The target is a carbohydrate esterase 2 N-terminal domain-containing protein from Xanthomonadales, and the binder is an 85-residue helical minibinder.

Target sequence: MTFVITQNQTGPLPLKIPFTAPISGDVTIAFSGTCWSSTVNNPGGVEVFLDGKSLGKALLFFNNTTQHQALPTQFFAVNLGEGQHTITLQAISSTVLSDRNDFFSLWIVD

Starting binder: SKREALREFKRVWREARALVDAGDLRAMERKARKARRVLERVERIPADSEELAKQERDARLAFFFLQIAYRRARRRQRRAASGGQ

Modelled complex:
């Protein structure tokens, strides 16, 4: 089963995506997105937070500064409490760039 | 109206949730089917405010979690019936 929190939401980062969990439960959060880089020969990516706590990062290596690149899709197992939540998507460093031509998606999967 | 349908969804959803908590999964399944029908009615009526659009999104997520809760409770009941725990 899959629930779409957001799909193809445009940058720039950071993004704050609110949603309400009506009951507590163990679920998987899936994340997909794109970004680009102002520098080369370095890793970069996007960090995913749930209510201010890092769930982890989607990483890739940048060989150029001209292309939006797809981040590897990430899956995070979480115990989601009842109530309001915010997912924050944030570039992991200042060299990681994003704009209106970058697209981010989040799902709840069970 | 959409607001009235959302109120009915909340009521039916709460009833279905209580049946899961009580372990009455046959009754819960019937109530969940009613909750789905009410949600479909909500979805057919356009939201005329951001408030109603948010309430509709919250209702869809509530139904998703109800389905999760049902499936997990059903798996637990099947394990108990097979002589596990």
């Amino acid at each position: 089963m899959t629930f779409v929190i957001t799909q193809n939401q445009t940058g720039p980062l950071p993004l704050k995506i609110p949603f309400t969990a009506p009951i507590s439960g163990d679920v998987t959060i899936a994340f997909s997105g794109t970004c680009w880089s102002s520098t080369v020969n370095n890793p970069g990516g996007v960090e995913v937070f749930l209510d201010g706590k890092s769930l982890g990062k989607a990483l890739l290596f940048f060989n150029n500064t001209t292309q939006h690149q797809a981040l590897p899709t990430q899956f995070f197992a979480v115990n989601l409490g009842e109530g309001q939540h915010t997912i924050t998507l944030q570039a992991i460093s200042s060299t990681v760039l994003s704009d209106r031509n970058d697209f981010f998606s989040l799902w709840i999967v069970d | 109206s959409k607001r009235e349908a959302l109120r009915e969804f909340k009521r039916v959803w709460r009833e279905a949730r209580a049946l899961v908590d009580a372990g009455d999964l046959r009754a819960m399944e019937r109530k969940a089917r009613k909750a789905r029908r009410v949600l479909e009615r909500v979805e057919r009526i356009p939201a005329d405010s951001e408030e109603l659009a948010k309430q509709e999104r919250d209702a869809r997520l509530a139904f998703f979690f109800l389905q999760i809760a049902y499936r997990r409770a059903r798996r637990r009941q099947r394990r108990a019936a097979s002589g596990g725990q």

The site takes in the target's N-terminal strand, M1 to I5, further strand residues including F19, D26, V27, I108 and D110, and a loop carrying P22 and I23. The binder meets it with helix 3 and a small part of helix 1. All structures and binding effects here come from computation rather than experiment.

## Candidate 1: D21R + L61F

Binder D21, in helix 1, has no consistent target contact, while L61, in helix 3, lies against target F3 and P22. The mutations are predicted to compromise affinity, and the start remains the running best. The model cannot place this variant reliably. Phenylalanine may be too bulky at 61, though D21R could contribute.

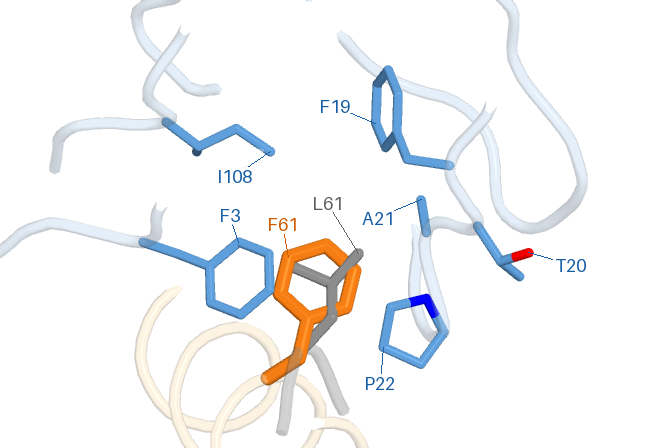
L61F near target F3, F19 and P22, with the old side chain gray, the new one orange and target residues blue. Each close-up shows one of several predicted models, with close polar atoms joined by dashes; the text follows the consensus of the predictions, so the two can differ.

## Candidate 2: R57F + I68V

In helix 3, R57 only grazes target F3, and I68 touches target M1 and D110. The R57F + I68V form is predicted to grip the target far more tightly and becomes the running best. F57 rests on target F3 and I5, V68 keeps only D110, and binder F65 reaches target I108. An aromatic ring plausibly suits that hydrophobic strand better than a charged arginine does, but this pair alone cannot assign the credit.

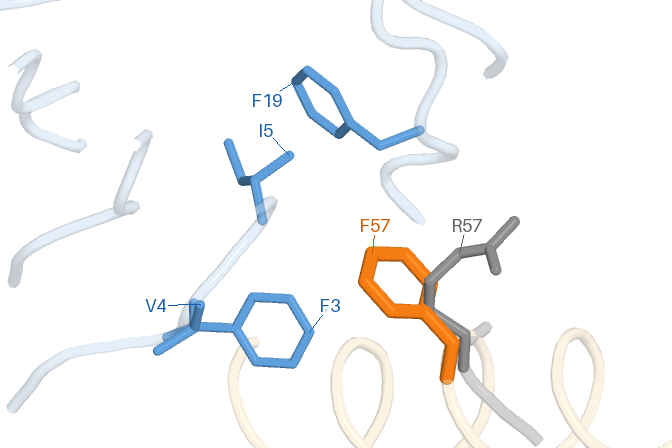
R57F beside target F3, I5 and F19.

## Candidate 3: F65G + Q67M

Binder F65 sits among target A21, P22, V27 and I108, and Q67 touches target M1. If these mutations go ahead, the running best is expected to remain by far the better binder. M67 still meets M1, but G65 merely brushes the target loop, and binder W13 and R17 lose their packing there. Glycine probably leaves a cavity and loosens the helix.

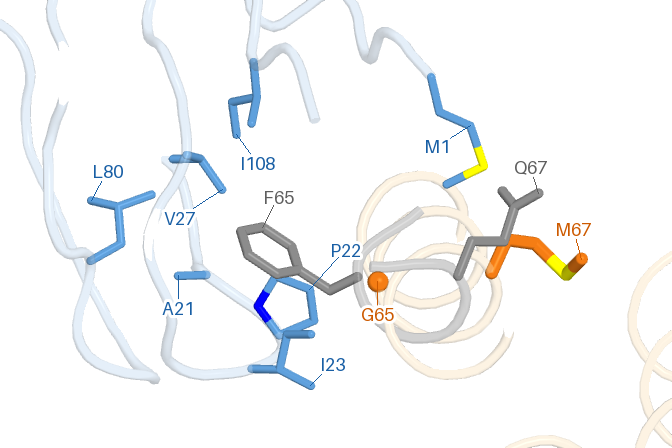
F65G + Q67M with target M1, P22, V27 and I108.

## Candidate 4: V68I

This restores isoleucine where binder V68 touches target D110. In silico, V68I should leave affinity about the same, so valine stays. I68 regains target M1, while binder F65 loses target I108. Since this variant is simply the start with R57F, the earlier gain can be assigned to F57.

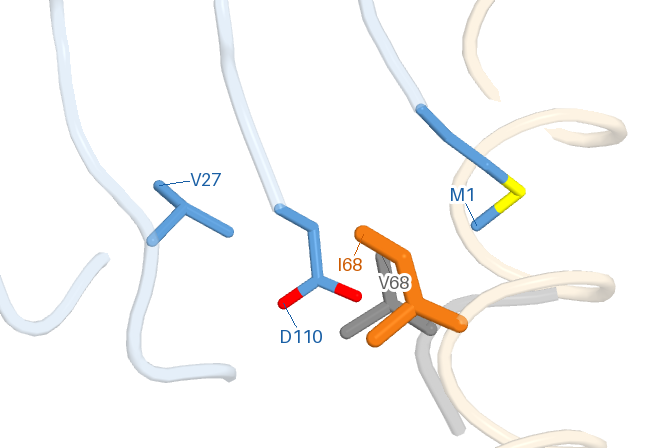
V68I beside target M1, V27 and D110.

## Candidate 5: L61I + F65E

Binder L61 now contacts target F3 and F19, and F65 occupies the patch around target P22 and V27. The mutations are predicted to compromise affinity severely and are dropped. No dependable binding arrangement emerges. Burying a carboxylate among nonpolar groups is the likelier problem, although a branched isoleucine may also fit poorly.

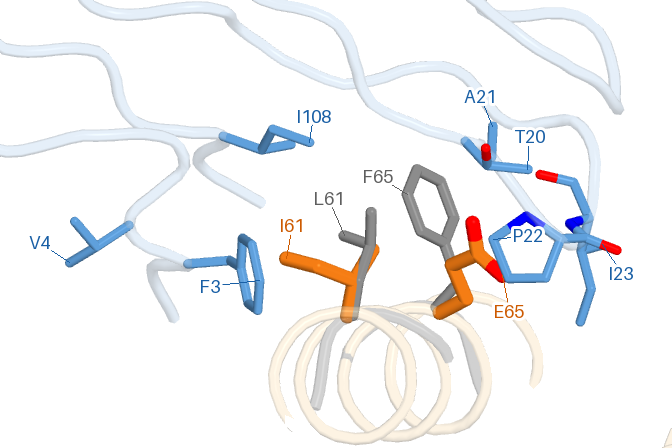
L61I + F65E laid onto the earlier design's pose, near target F3, P22 and I108.

## Candidate 6: R60I + A62S

In helix 3, R60 leans on target F3 and A62 on target P22. The R60I + A62S form is modelled as gripping far less tightly and is set aside. Its placement is uncertain, so contacts cannot explain the loss. Isoleucine lacks arginine's reach and serine brings a hydroxyl toward proline, and either could matter.

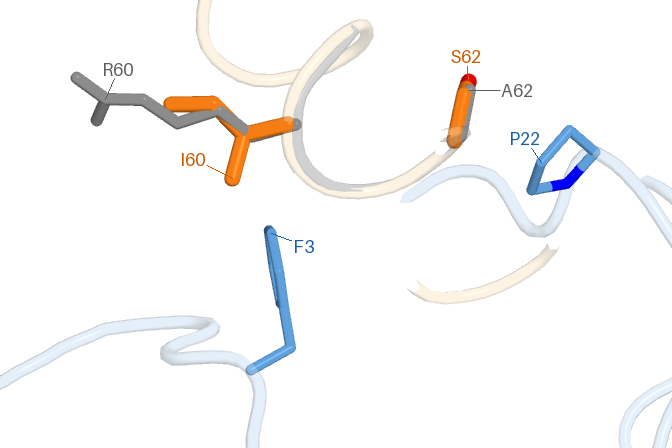
R60I + A62S laid onto the earlier design's pose, with target F3 and P22.

## Candidate 7: W13V + R17D

From helix 1, W13 covers target P22 and I23. Binder R17 touches I23, hydrogen-bonds to the P22 backbone and forms a salt bridge with target E82. With these mutations made, the running best is predicted to remain much the stronger binder. The variant finds no convincing position on the target. Valine presumably covers too little of the loop, and aspartate could repel E82.

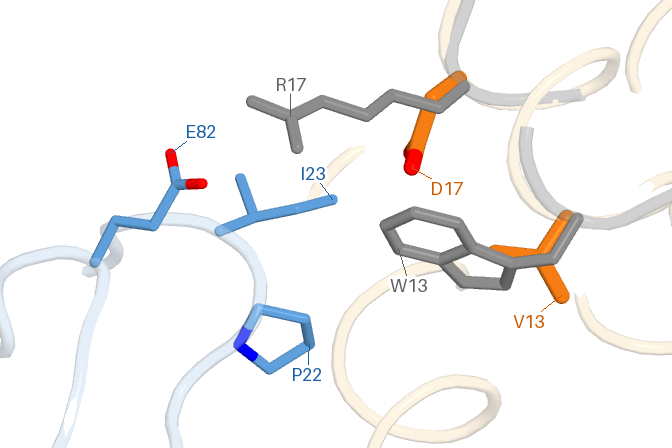
W13V + R17D laid onto the earlier design's pose, with target P22, I23 and E82.

## Candidate 8: V68Y + R71L

Binder V68 touches target D110, while R71 pairs with that carboxylate and lies along target M1. In silico, V68Y + R71L should lower affinity sharply, and neither is kept. The complex is too uncertain to read. Tyrosine may crowd the site, and leucine cannot supply the salt bridge.

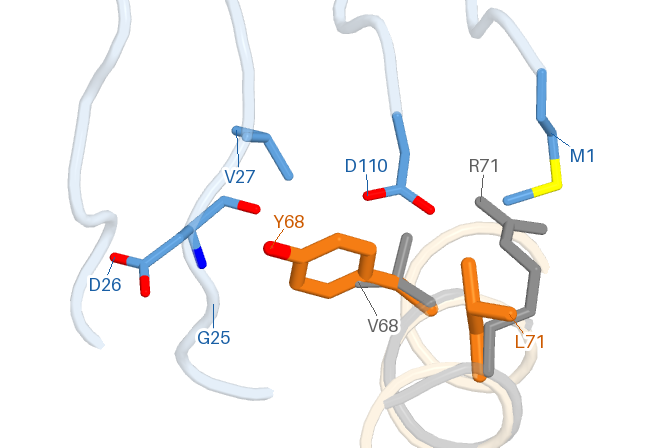
V68Y + R71L laid onto the earlier design's pose, near target M1, D26 and D110.

## Candidate 9: L66E

Binder L66, in helix 3, makes only glancing contact with target I23. The mutation is predicted to compromise affinity greatly, so leucine stays. E66 has no lasting target contact. Binder L61 picks up target P22 and V68 picks up M1, but binder W13 and R17 lose their packing on the loop. I suspect L66 helps hold helix 1 in position, a job poorly suited to a charged residue.

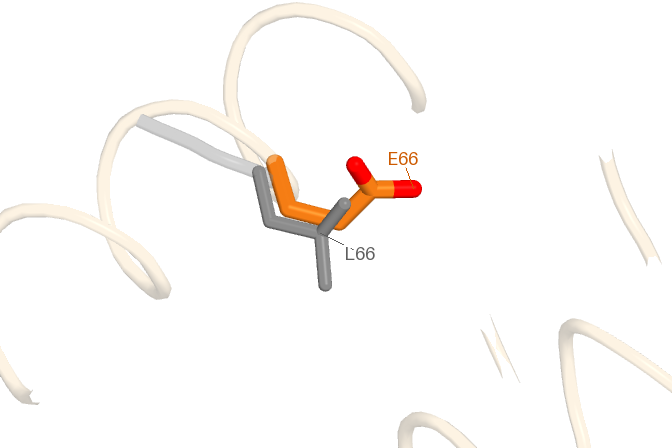
L66E, with no target residue close enough to be drawn.

## Candidate 10: V68R

Arginine replaces the binder valine that rests against target D110. The V68R form is predicted to grip less tightly and is not retained. R68 does form a salt bridge with D110 and a hydrogen bond to the target's D26 backbone, while binder F65 loses target A21. The new polar bonds may not repay the cost of desolvating and ordering a long, charged side chain.

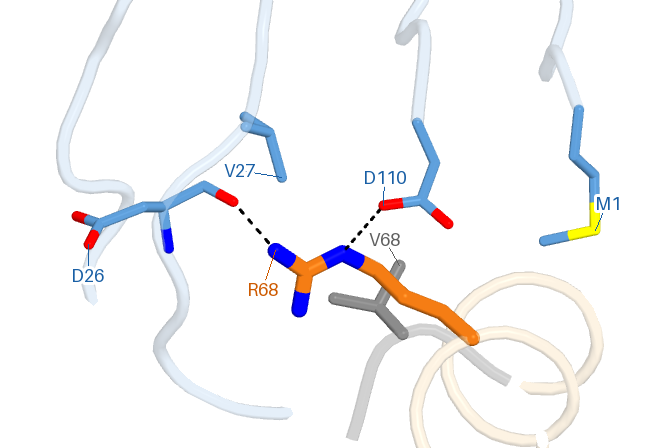
V68R among target M1, D26, V27 and D110.

## Candidate 11: R17K + R71Y

Binder R17 engages target P22, I23 and E82, and R71 engages target M1 and D110. If both are replaced in this way, the running best is expected to stay far ahead as a binder. No trustworthy complex results. Lysine preserves the charge whereas tyrosine removes the partner for D110, which makes position 71 a suspect without clearing 17.

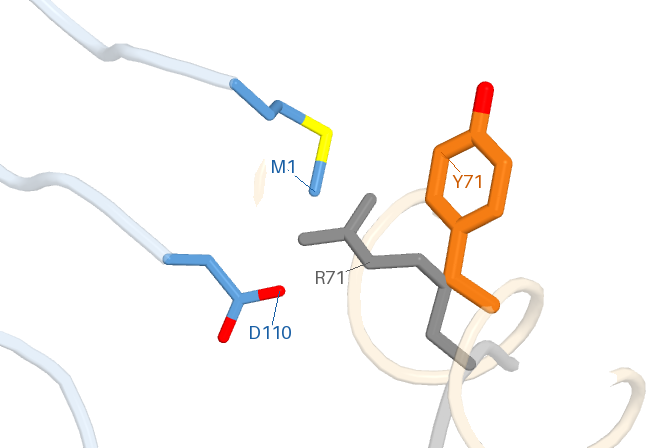
R71Y beside target M1 and D110.

## Candidate 12: F64G

Binder F64, in helix 3, spans target M1, T2, F3 and I108. In silico, F64G should lower affinity drastically, so phenylalanine stays. The model no longer settles on a binding mode. The ring is probably a central anchor, and glycine may also destabilize the helix.

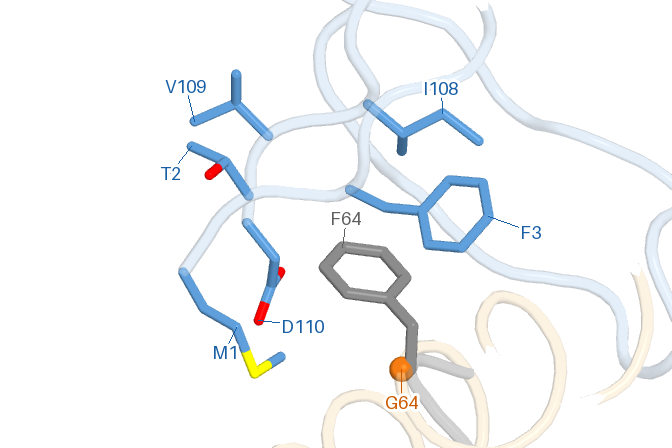
F64G laid onto the earlier design's pose, with target M1, T2, F3 and I108.

## Candidate 13: F57V + R72N

Binder F57 covers target F3 and I5, and R72 hydrogen-bonds to the backbone of target D26. The mutations are predicted to compromise affinity and are discarded. V57 makes no sustained contact, N72 only skims target G25 and D26, and contacts shift along the helix between them. Both replacements look too short, though their effects cannot be separated.

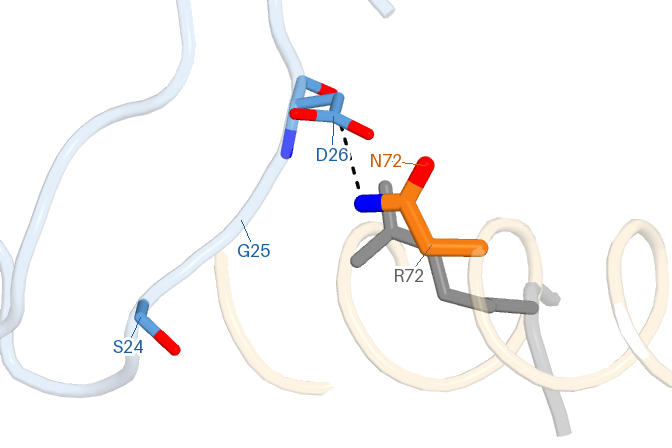
R72N near target S24, G25 and D26.

## Candidate 14: W13I

This changes only the binder tryptophan lying over target P22 and I23. The W13I form is computed to grip far less tightly, and tryptophan stays. I13 fails to hold any target contact, and binder F65 loses target A21. Hydrophobicity alone seems insufficient without the reach and broad face of the indole, which also fits the valine in candidate 7.

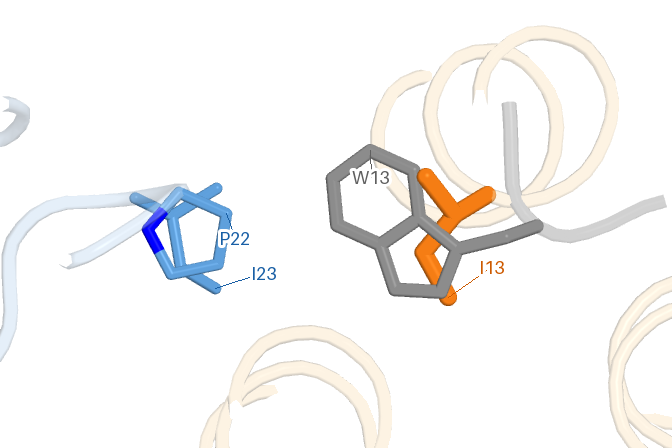
W13I beside target P22 and I23.

## Candidate 15: V68I + A69L

Binder V68 contacts target D110, and its neighbour A69 scarcely reaches target I23. With this pair in place, the running best is predicted to be outperformed, and the variant takes over. L69 nestles against I23 and I68 regains target M1, although binder F65 loses target A21 and I108. Because V68I alone is about neutral, the gain likely comes from leucine filling the space beside I23.

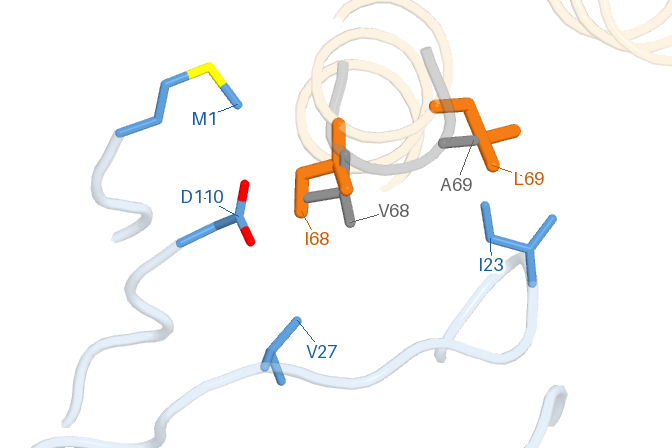
V68I + A69L with target M1, I23, V27 and D110.

## Candidate 16: R60F + F64I

Binder R60 touches target F3, and F64 bridges the target's first strand and I108. In silico, R60F + F64I should lower affinity steeply, so neither carries forward. The variant has no reliable bound geometry. Losing the ring at 64 would fit the F64G result, but both candidates that replace R60 also fare badly.

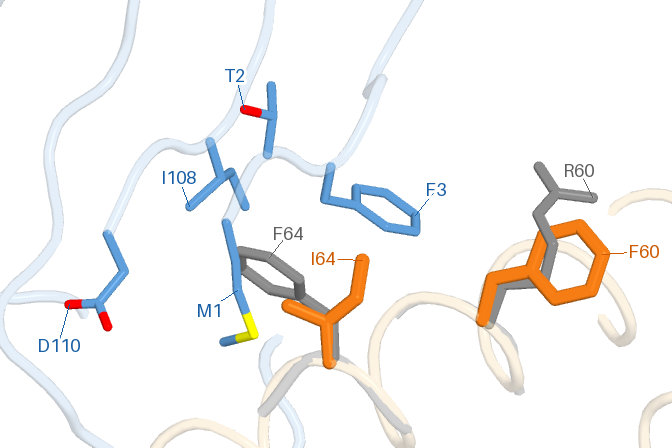
R60F + F64I laid onto the earlier design's pose, near target M1, F3 and I108.

## Candidate 17: R17L

In the running best, binder R17 touches target I23 but no longer bonds to P22 or E82. The mutation is predicted to boost affinity and is kept. L17 maintains the I23 contact, while binder L61 shifts from target F19 to P22. With the polar bonds gone, leucine is probably a more natural partner for I23, having no charge to desolvate.

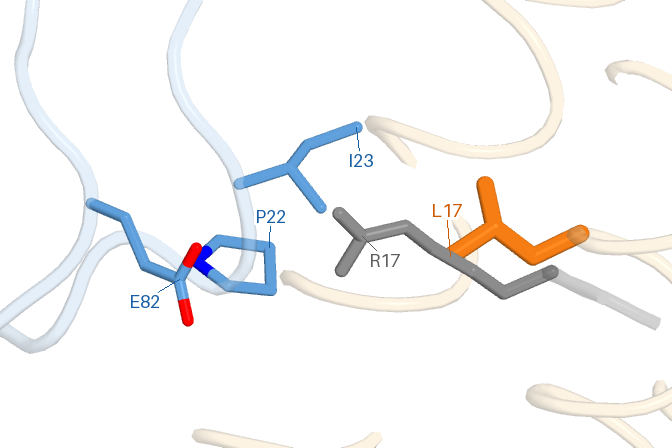
R17L near target P22, I23 and E82.

## The overall best and what the target wants

Candidate 17 is the overall best. It differs from the start by R17L + R57F + A69L, has a confidently modelled interface and is predicted to bind far better.

Final binder: SKREALREFKRVWREALALVDAGDLRAMERKARKARRVLERVERIPADSEELAKQEFDARLAFFFLQILYRRARRRQRRAASGGQ

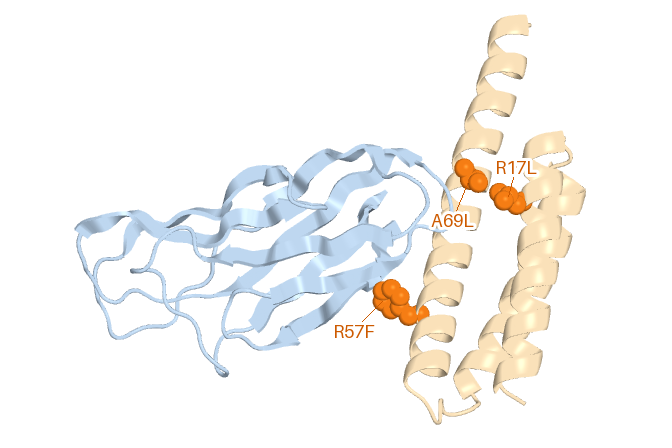
The whole final complex, target pale blue and binder pale orange, with side chains that differ from the start as orange spheres.

The predictions favor a broad hydrophobic face built around aromatic rings. Binder F57 and F64 cover the target's N-terminal strand, while W13 and F65 cover its P22 and I23 loop, although F65 is tested only in pairs. Leucines at binder positions 17 and 69 suit target I23, and either valine or isoleucine serves at 68.

On the weaker evidence of paired mutations, the predictions also favor keeping binder L61, a small A62 against target P22, and arginines at 60, 71 and 72, the last reaching target D26 and D110. They argue against shrinking the aromatic anchors, putting acidic residues at 65 or 66, and placing arginine at 68 despite its extra polar bonds. Binder L66 is worth preserving even though it hardly meets the target, probably because it supports the residues that do.